The target is the homing endonuclease LAGLIDADG domain-containing protein from Chryseobacterium sp.; the sequence shown may be one domain of it.

Target sequence: MIAFLHTHPNDYIDSDGNFRIGFKIFSPADVIYFNQLVKQAHQNGIPLTNIYAVMVSSKGTYQIRFTGNVNQIKTAYANTKKEYNEMYKKYFVKYKDRSDELNFLKFIDEYMYVKGVSLVKMNDNGTFTTKTLNADKTEVVGSDCP

Starting design, an antibody Fv with each chain numbered sequentially from its first residue: VH: EVQLQQSGPVLVKPGASVKISCKASGYTFTDFAIHWVRQSNGKSLEWIGRINTDDGETSYKHNFKDKASLTVDKSSSTAYMELHSLTSEDSAVYYCARGWFEYWGQGTTLTVSS VL: QAVVTQESALTTSPGETVTLTCRSSTGLDPDLTHANWVQEKPDHLFTGLIAGTTNRVPGVPARFSGSLIGDKAALTITGAQTEDEAIYFCALSYLDSDVFGGGTKLTVL

The predicted pose of the binder on its target:
Amino acid sequence: MIAFLHTHPNDYIDSDGNFRIGFKIFSPADVIYFNQLVKQAHQNGIPLTNIYAVMVSSKGTYQIRFTGNVNQIKTAYANTKKEYNEMYKKYFVKYKDRSDELNFLKFIDEYMYVKGVSLVKMNDNGTFTTKTLNADKTEVVGSDCP
Amino acid sequence: EVQLQQSGPVLVKPGASVKISCKASGYTFTDFAIHWVRQSNGKSLEWIGRINTDDGETSYKHNFKDKASLTVDKSSSTAYMELHSLTSEDSAVYYCARGWFEYWGQGTTLTVSS
Amino acid sequence: QAVVTQESALTTSPGETVTLTCRSSTGLDPDLTHANWVQEKPDHLFTGLIAGTTNRVPGVPARFSGSLIGDKAALTITGAQTEDEAIYFCALSYLDSDVFGGGTKLTVL
């Protein structure tokens, strides 16, 4: 089992008075790192179901897991981590009326072309809900798992 | 099909409070914020505030911060607005709308009369 | 707080192209804000037309389009029809607030 824990700060005003967004969900950099772990696991014969990332924020605890086919393991990206981070910040400001789950899933699909990565919410009662885009990519669909 | 169904018209006396409901259907309720807007005199629209339906976080126009309280019930896909300390100046039609104002409730007429 | 300004009234004829504009006193940064266009018809019937500055709401006729023209958001009706006679509001979305314009009364004669 290969896992990493990551936390995101809340929104805040920096020392210069500028508003800064603390993301409550995984970042593009988190997804890039996760996919690197999935690639390494595949190369070493480790079951991909053993690979997950955990993120904790004021909105709850999420995981990402690889649930796709081996040919969907993304190894190259059109943009740098820094470029994706700037695009992501602007995306969340522009689409402030969408949930963080919807914004995350749409961004990794539409801008990063990531497939096979699933978002999982860890519920307070110890159950999990897998979050995916619906067929037309307009909404989040939840599927409960024990 | 996205629908926002609001509670019916309300007639109250000055000083009362009222709670208006907005039941959403046809989409994933927690994916989009709910906004509240009022229209007085059948003319201008006045944004009251919005609520994030996934976590309950709110933003209000300054002059409504002490007038309105927004809540959600995820289990029933329903947003609520409570209006406090009503005066005749609060008589208007109140609307809920989804996120980008794509879909609107039918409106709730509030009449404050002595 | 931003002030959002629209034409108070415009008149057009069936088949003509008309453009309604929406201006912010604080400017409009397309990376950080967006404009939404809403139609009000008689009996307080509100219908979203354009969301996210350019995106037509599902079911809205193709003659409606949204764009940016300079510092303004614009709603263009290409080939106006008599049923397009209505009041049109824009709402500008900012980080912590949304602001409606005063509305444009469109008359189609």
């Amino acid at each position: 089992m290969i896992a990493f824990l990551h936390t995101h700060p809340n929104d805040y005003i920096d020392s210069d008075g500028n508003f800064r967004i603390g993301f409550k969900i995984f970042s593009p950099a988190d997804v890039i790192y996760f996919n690197q772990l999935v690639k390494q696991a595949h190369q070493n014969g480790i079951p991909l179901t053993n690979i997950y990332a955990v993120m904790v924020s004021s909105k709850g605890t999420y995981q990402i897991r690889f649930t796709g086919n081996v040919n969907q393991i993304k190894t190259a990206y059109a943009n740098t981590k820094k470029e994706y981070n700037e695009m992501y910040k602007k995306y969340f400001v522009k689409y402030k009326d969408r949930s963080d789950e919807l914004n995350f899933l749409k961004f990794i699909d539409e801008y990063m072309y990531v497939k096979g990565v699933s978002l999982v919410k860890m519920n307070d009662n110890g159950t999990f809900t897998t979050k995916t885009l619906n067929a037309d990519k307009t909404e989040v669909v939840g599927s409960d798992c024990p | 099909e996205v629908q926002l169904q609001q509670s019916g018209p309300v007639l109250v006396k000055p000083g009362a409070s009222v709670k208006i409901s907005c039941k959403a259907s046809g989409y994933t309720f927690t994916d989009f914020a709910i906004h509240w807007v009022r229209q007085s005199n059948g003319k201008s629209l006045e944004w009251i505030g919005r609520i994030n339906t996934d976590d309950g976080e709110t933003s209000y126009k300054h002059n409504f911060k002490d007038k309105a309280s927004l809540t959600v019930d995820k289990s029933s896909s329903t947003a609520y607005m409570e209006l406090h300390s009503l005066t005749s100046e609060d008589s208007a039609v109140y609307y809920c709308a989804r996120g980008w104002f794509e879909y609107w409730g039918q409106g709730t007429t509030l009449t404050v009369s002595s | 707080q931003a002030v959002v300004t629209q034409e108070s009234a415009l008149t057009t004829s069936p088949g003509e192209t008309v453009t309604l504009t929406c201006r912010s006193s604080t400017g409009l940064d397309p990376d950080l804000t967006h404009a939404n266009w809403v139609q009000e018809k008689p009996d307080h019937l509100f219908t979203g037309l354009i969301a996210g500055t350019t995106n037509r709401v599902p079911g809205v006729p193709a003659r409606f389009s949204g764009s940016l023209i300079g510092d303004k958001a614009a709603l263009t009706i290409t080939g106006a029809q008599t049923e397009d006679e209505a009041i049109y509001f824009c709402a500008l979305s900012y980080l912590d607030s949304d602001v409606f314009g005063g509305g444009t009364k469109l008359t189609v004669l």

Every effect on binding described here comes from a computed score of the interface, not from an experiment, and the structures are modelled as well.

The first mutant changes three neighbours in CDR-L1 of the starting design: VL Pro30Ile, VL Asp31Phe and VL Leu32Ser. In the parent, VL Asp31 forms a salt bridge with the target's Lys90, VL Leu32 packs against the target's Val93, and VL Pro30 makes only slight contact with the target's Lys94. The combined mutant is predicted to weaken binding by a large margin, so the parent stays as it is. The model does not settle on a trustworthy placement, so no new contacts can be described. A likely contributor is the loss of the acid facing Lys90, since Phe carries no charge to replace it, but the three edits cannot be separated.

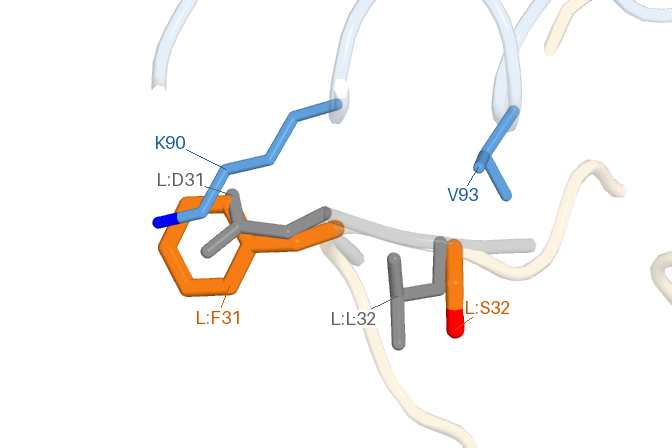
VL Asp31Phe and VL Leu32Ser near target Lys90 and Val93, with the old side chains in gray, the new ones in orange and the target's residues in blue. Each close-up shows one of several predicted models, with close polar atoms joined by dashes; the discussion ignores those that don't recur across predictions.

The next mutant combines VH Phe32Val in CDR-H1 with VH Gly99Leu in CDR-H3. In the parent, VH Phe32 lies against the target's Arg98 and Leu102, while VH Gly99 sits at the edge of the target's Asp97 with little contact. The pair is predicted to be strongly deleterious, and neither edit is kept. Again the model gives no reliable interface to read. Val offers a smaller surface than Phe and no aromatic ring, which may cost contact with Arg98 and Leu102; how much Leu99 adds to the loss is unknown.

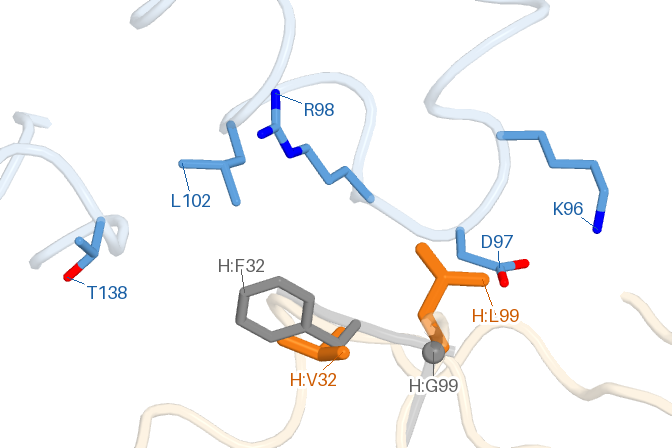
VH Phe32Val and VH Gly99Leu laid onto the earlier design's pose, near target Lys96, Asp97, Arg98, Leu102 and Thr138.

VH Asp54Tyr, in CDR-H2, is now tried together with VH Gly99Asp in CDR-H3. VH Asp54 forms a salt bridge with the target's Lys59, as does its neighbour VH Asp55, which is untouched. VH Gly99 still has only marginal contact with the target's Asp97. This mutant is predicted to weaken binding greatly, and the parent is retained. Its pose is too uncertain to supply new contacts. Charge offers a plausible reading: Tyr cannot replace the salt bridge to Lys59, and an acid at position 99 would come near the acidic Asp97.

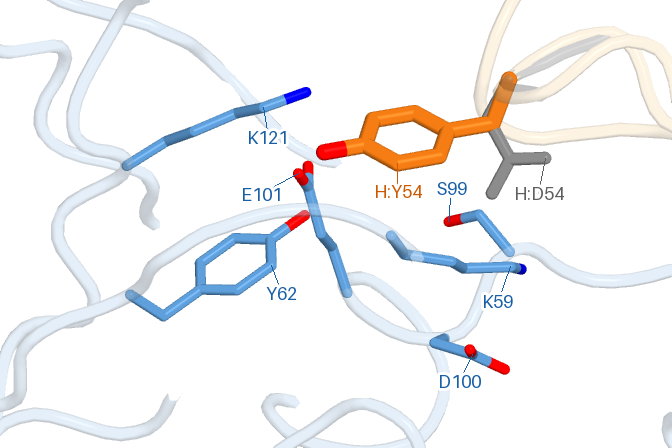
VH Asp54Tyr laid onto the earlier design's pose, near target Lys59, Tyr62, Ser99, Asp100, Glu101 and Lys121.

Three heavy-chain edits come next: VH Gly26Met and VH Asp31Tyr in CDR-H1, and VH Arg50Asp in CDR-H2. VH Gly26 has slight contact with the target's Glu139. VH Asp31 does more: its backbone hydrogen-bonds to the backbone of the target's Ser99, its side chain hydrogen-bonds to the backbone of Val140, and it packs on Leu102 and Val140, although its charge lies close to that of Glu139. VH Arg50 makes a salt bridge with the target's Asp97, with the like-charged Lys96 nearby. The triple mutant is predicted to be deleterious, and heavily so; nothing carries forward. No dependable pose emerges. Arg50Asp would set an acid against Asp97 where a base had been, a probable part of the loss, though not an isolated one.

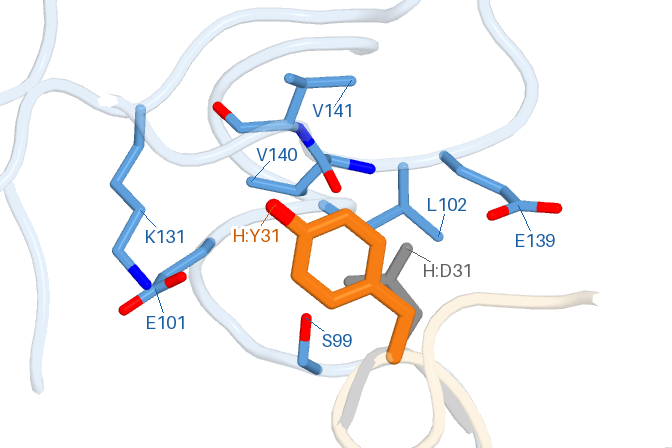
VH Asp31Tyr laid onto the earlier design's pose, near target Ser99, Glu101, Leu102, Lys131, Glu139, Val140 and Val141.

A single edit follows in CDR-L3: VL Asp96Leu. The parent's Asp96 has no steady contact with the target. The edit is predicted to strengthen binding, and VL Leu96 joins the parent. The new side chain does not reach the target either. Elsewhere, VH Arg50 now packs on the target's Lys96, while VH Thr28 loses its side-chain hydrogen bond to the backbone of Val140. These mixed changes do not explain the gain.

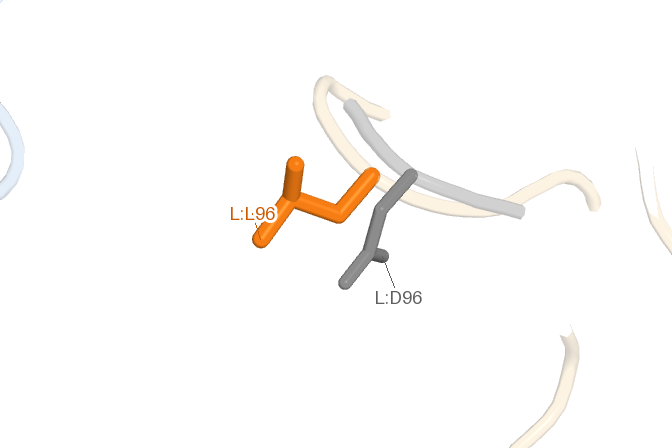
VL Asp96Leu, with no target residue close enough to be drawn.

On this updated parent, the next mutant carries VH Ala33Ile in CDR-H1, VH Arg50His in CDR-H2 and VL Asp98Ser in CDR-L3. VH Ala33 packs on the target's Asp97 and hydrogen-bonds to it, backbone to backbone. VH Arg50 holds the same Asp97 through a salt bridge, and VL Asp98 forms one with the target's Lys96. The combination is predicted to weaken binding severely, leaving the parent unchanged. The modelled pose is not reliable enough to show what replaces these contacts. Ser cannot form the salt bridge that Asp98 makes, and His is a weaker base than Arg, so lost charge pairing is a reasonable suspicion.

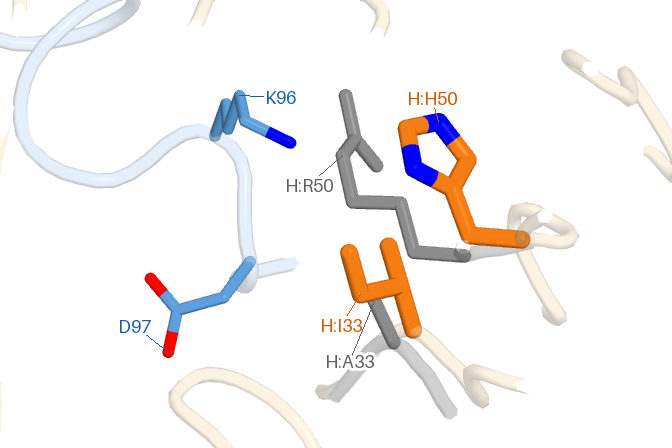
VH Arg50His and VH Ala33Ile near target Lys96 and Asp97.

VH His35Phe in CDR-H1 is paired with VL Asp31Gly in CDR-L1. VH His35 hydrogen-bonds to the target's Asp97 and packs on it; VL Asp31 keeps its salt bridge with the target's Lys90. The double mutant is predicted to be highly deleterious, and both original residues remain. The model again finds no placement worth interpreting. Both edits remove polar partners for charged target residues: the Phe side chain cannot hydrogen-bond to Asp97, and Gly has no side chain to pair with Lys90. Either loss could matter.

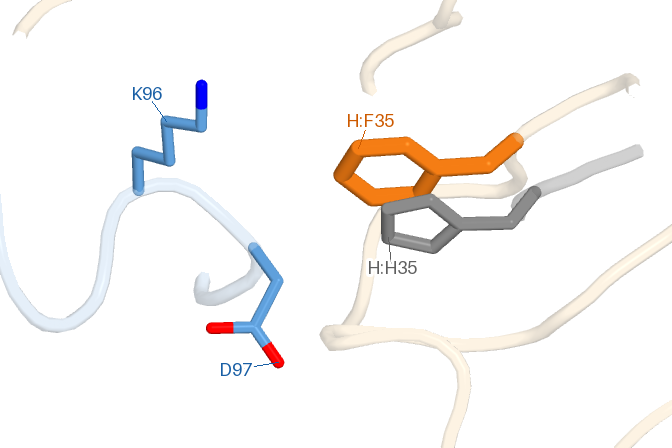
VH His35Phe near target Lys96 and Asp97.

The following mutant joins VH Trp100Glu in CDR-H3 to VL Asn55Asp in CDR-L2. VH Trp100 packs on the target's Tyr95 and Asp97, whereas VL Asn55 has no steady target contact. Together the edits are predicted to be beneficial, and both enter the parent. VH Glu100 makes only light contact with Tyr95 and Arg98, and VL Asp55 does not yet touch the target steadily. Fewer contacts with a better prediction is a surprise; an acid near Arg98 may help, but the contributions are not separated.

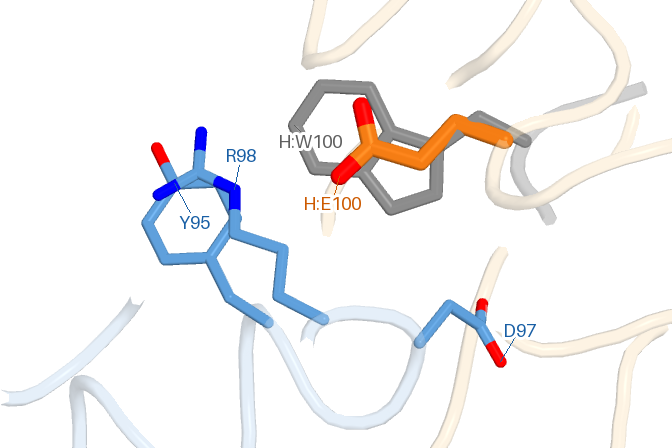
VH Trp100Glu near target Tyr95, Asp97 and Arg98.

VH Gly99Thr, in CDR-H3, now stands alone. VH Gly99 has only slight contact with the target's Asp97. The edit is predicted to weaken binding, clearly but less drastically than the earlier combinations at this position, and Gly99 stays. VH Thr99 does pack on Asp97, VH Asp31 gains a hydrogen bond to the target's Ser99, and VH Phe32 packs on Glu139. The added contacts do not account for the loss.

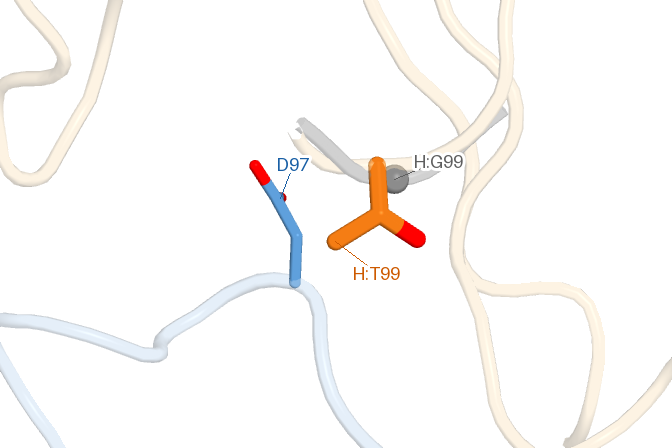
VH Gly99Thr near target Asp97.

Three edits are then made at once: VH Asn52Leu and VH Thr53Ala in CDR-H2, and VL His34Tyr in CDR-L1. VH Asn52 has marginal contact with the target's Lys96, and VH Thr53 has none that is steady. VL His34 packs on the target's Lys94 and hydrogen-bonds to its backbone. The mutant is predicted to strengthen binding, and all three edits are carried forward. VL Tyr34 packs on both Val93 and Lys94, VH Leu52 packs on Asp97, and VL Asp55 now forms a salt bridge with Lys94. The larger aromatic ring of Tyr probably suits the Val93 and Lys94 surface, although the gain belongs to the set.

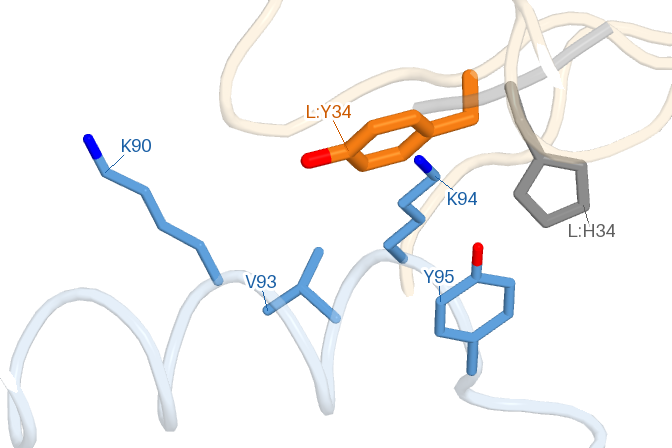
VL His34Tyr near target Lys90, Val93, Lys94 and Tyr95.

VH Arg50Trp in CDR-H2 is combined with VL Asp31Glu in CDR-L1. In the current parent, VH Arg50 forms its salt bridge with the target's Asp97 and its side chain also hydrogen-bonds to the backbone of Lys96. VL Asp31 pairs with the target's Lys90. This mutant is predicted to weaken binding by a wide margin, and the parent stands. VH Trp50 has only slight contact with Lys96 and Asp97, while VL Glu31 still packs on Lys90 but shows no salt bridge. Trp is uncharged and cannot pair with Asp97 as Arg does, which probably contributes.

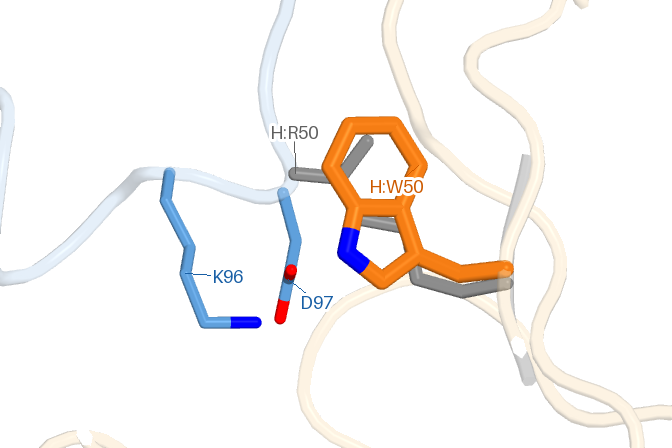
VH Arg50Trp near target Lys96 and Asp97.

Two acids are introduced into CDR-H1 by VH Thr30Asp and VH Ala33Asp. VH Thr30 lies at the margin of the target's Ser99, and VH Ala33 packs on the target's Asp97 while sharing a backbone-to-backbone hydrogen bond with it. The pair is predicted to be deleterious by a large amount, and neither acid is retained. VH Asp33 keeps the backbone bond but puts like charge beside Asp97, and VH Arg50 loses both its salt bridge with Asp97 and its hydrogen bond to Lys96. Repulsion between the two acids is the likeliest reason.

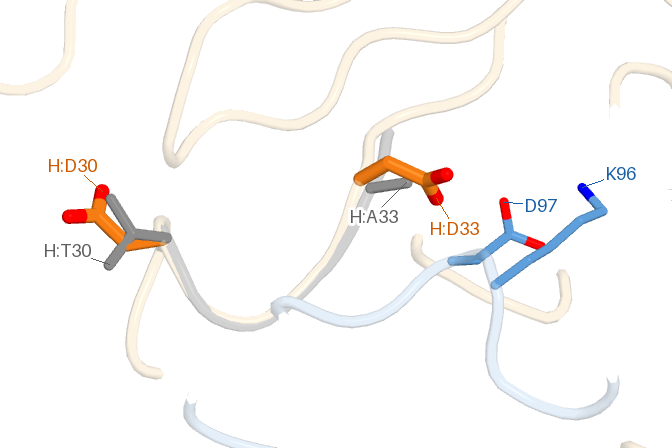
VH Ala33Asp and VH Thr30Asp near target Lys96 and Asp97.

VH Ala33Met, in CDR-H1, is tested with VL Leu32Ala in CDR-L1. VH Ala33 has the same contacts with the target's Asp97 as before, and VL Leu32 now only grazes the target's Val93. The outcome is another large predicted weakening, so the parent is unchanged. VH Met33 retains the packing and backbone bond to Asp97, but VH His35 loses its hydrogen bond to that residue, VH Leu52 no longer packs there, and VH Arg50 loses its bond to the backbone of Lys96. The bulk of Met may disturb these neighbours.

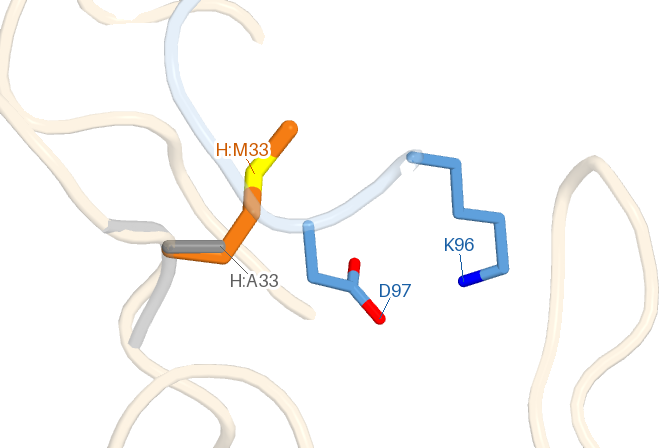
VH Ala33Met near target Lys96 and Asp97.

The last mutant brings together VH Phe32Leu in CDR-H1 with VL Leu32His and VL Tyr34Arg in CDR-L1. VH Phe32 packs on the target's Arg98 and Leu102, VL Leu32 has faint contact with Val93, and VL Tyr34 packs on Val93 and Lys94. The combination is predicted to weaken binding, though not as severely as the two mutants before it, and the parent holds. VH Leu32 keeps Arg98 but not Leu102; VL His32 packs on Val93; VL Arg34 hydrogen-bonds to Tyr95 yet places like charge near Lys94. That repulsion is one plausible cost among three edits.

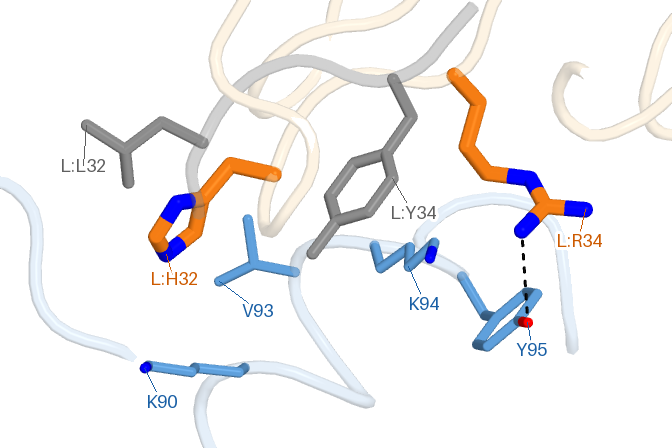
VL Tyr34Arg and VL Leu32His near target Lys90, Val93, Lys94 and Tyr95.

The best design is therefore the parent that emerged from the Asn52Leu, Thr53Ala and His34Tyr mutant. It also carries VL Asp96Leu, VH Trp100Glu and VL Asn55Asp, and is predicted to bind far more strongly than the starting design.

Final design: VH: EVQLQQSGPVLVKPGASVKISCKASGYTFTDFAIHWVRQSNGKSLEWIGRILADDGETSYKHNFKDKASLTVDKSSSTAYMELHSLTSEDSAVYYCARGEFEYWGQGTTLTVSS VL: QAVVTQESALTTSPGETVTLTCRSSTGLDPDLTYANWVQEKPDHLFTGLIAGTTDRVPGVPARFSGSLIGDKAALTITGAQTEDEAIYFCALSYLLSDVFGGGTKLTVL

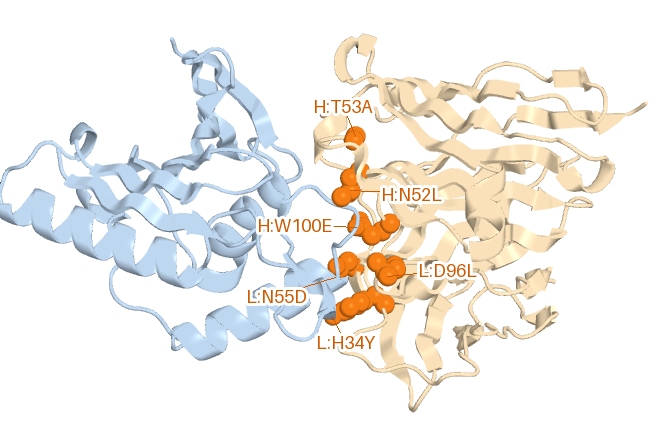
The whole final complex, with the target in pale blue, the binder in pale orange and the side chains that differ from the start as orange spheres.

What the predictions favor is a binder whose charges answer those of the target. The target's Asp97 sits at the centre, and VH Arg50 is its basic partner: Asp, His and Trp there all fall in strongly weakened mutants, though always beside other edits. VH His35 adds a hydrogen bond to Asp97, and the one mutant that removes it fares badly. VH Ala33 appears to need a small, uncharged side chain, since Ile, Asp and Met all accompany large losses. VH Gly99 is best left as Gly; Thr alone weakens binding, and Leu and Asp do no better in combinations.

Around that centre, the target's lysines call for acids: VL Asp31 for Lys90, VL Asp98 for Lys96, VL Asp55 for Lys94, and VH Asp55 for Lys59. VH Glu100 similarly faces Arg98. At VL position 34, an aromatic Tyr over Val93 and Lys94 looks preferable to a basic Arg, and VH Phe32 seems worth keeping against Arg98 and Leu102. The things to avoid are acids facing Asp97, bases facing the lysines, and bulk at VH positions 33 and 99. Most of these edits were tested in groups, so single changes at VH Arg50, VH His35 and VL Asp31 would show how much each one carries.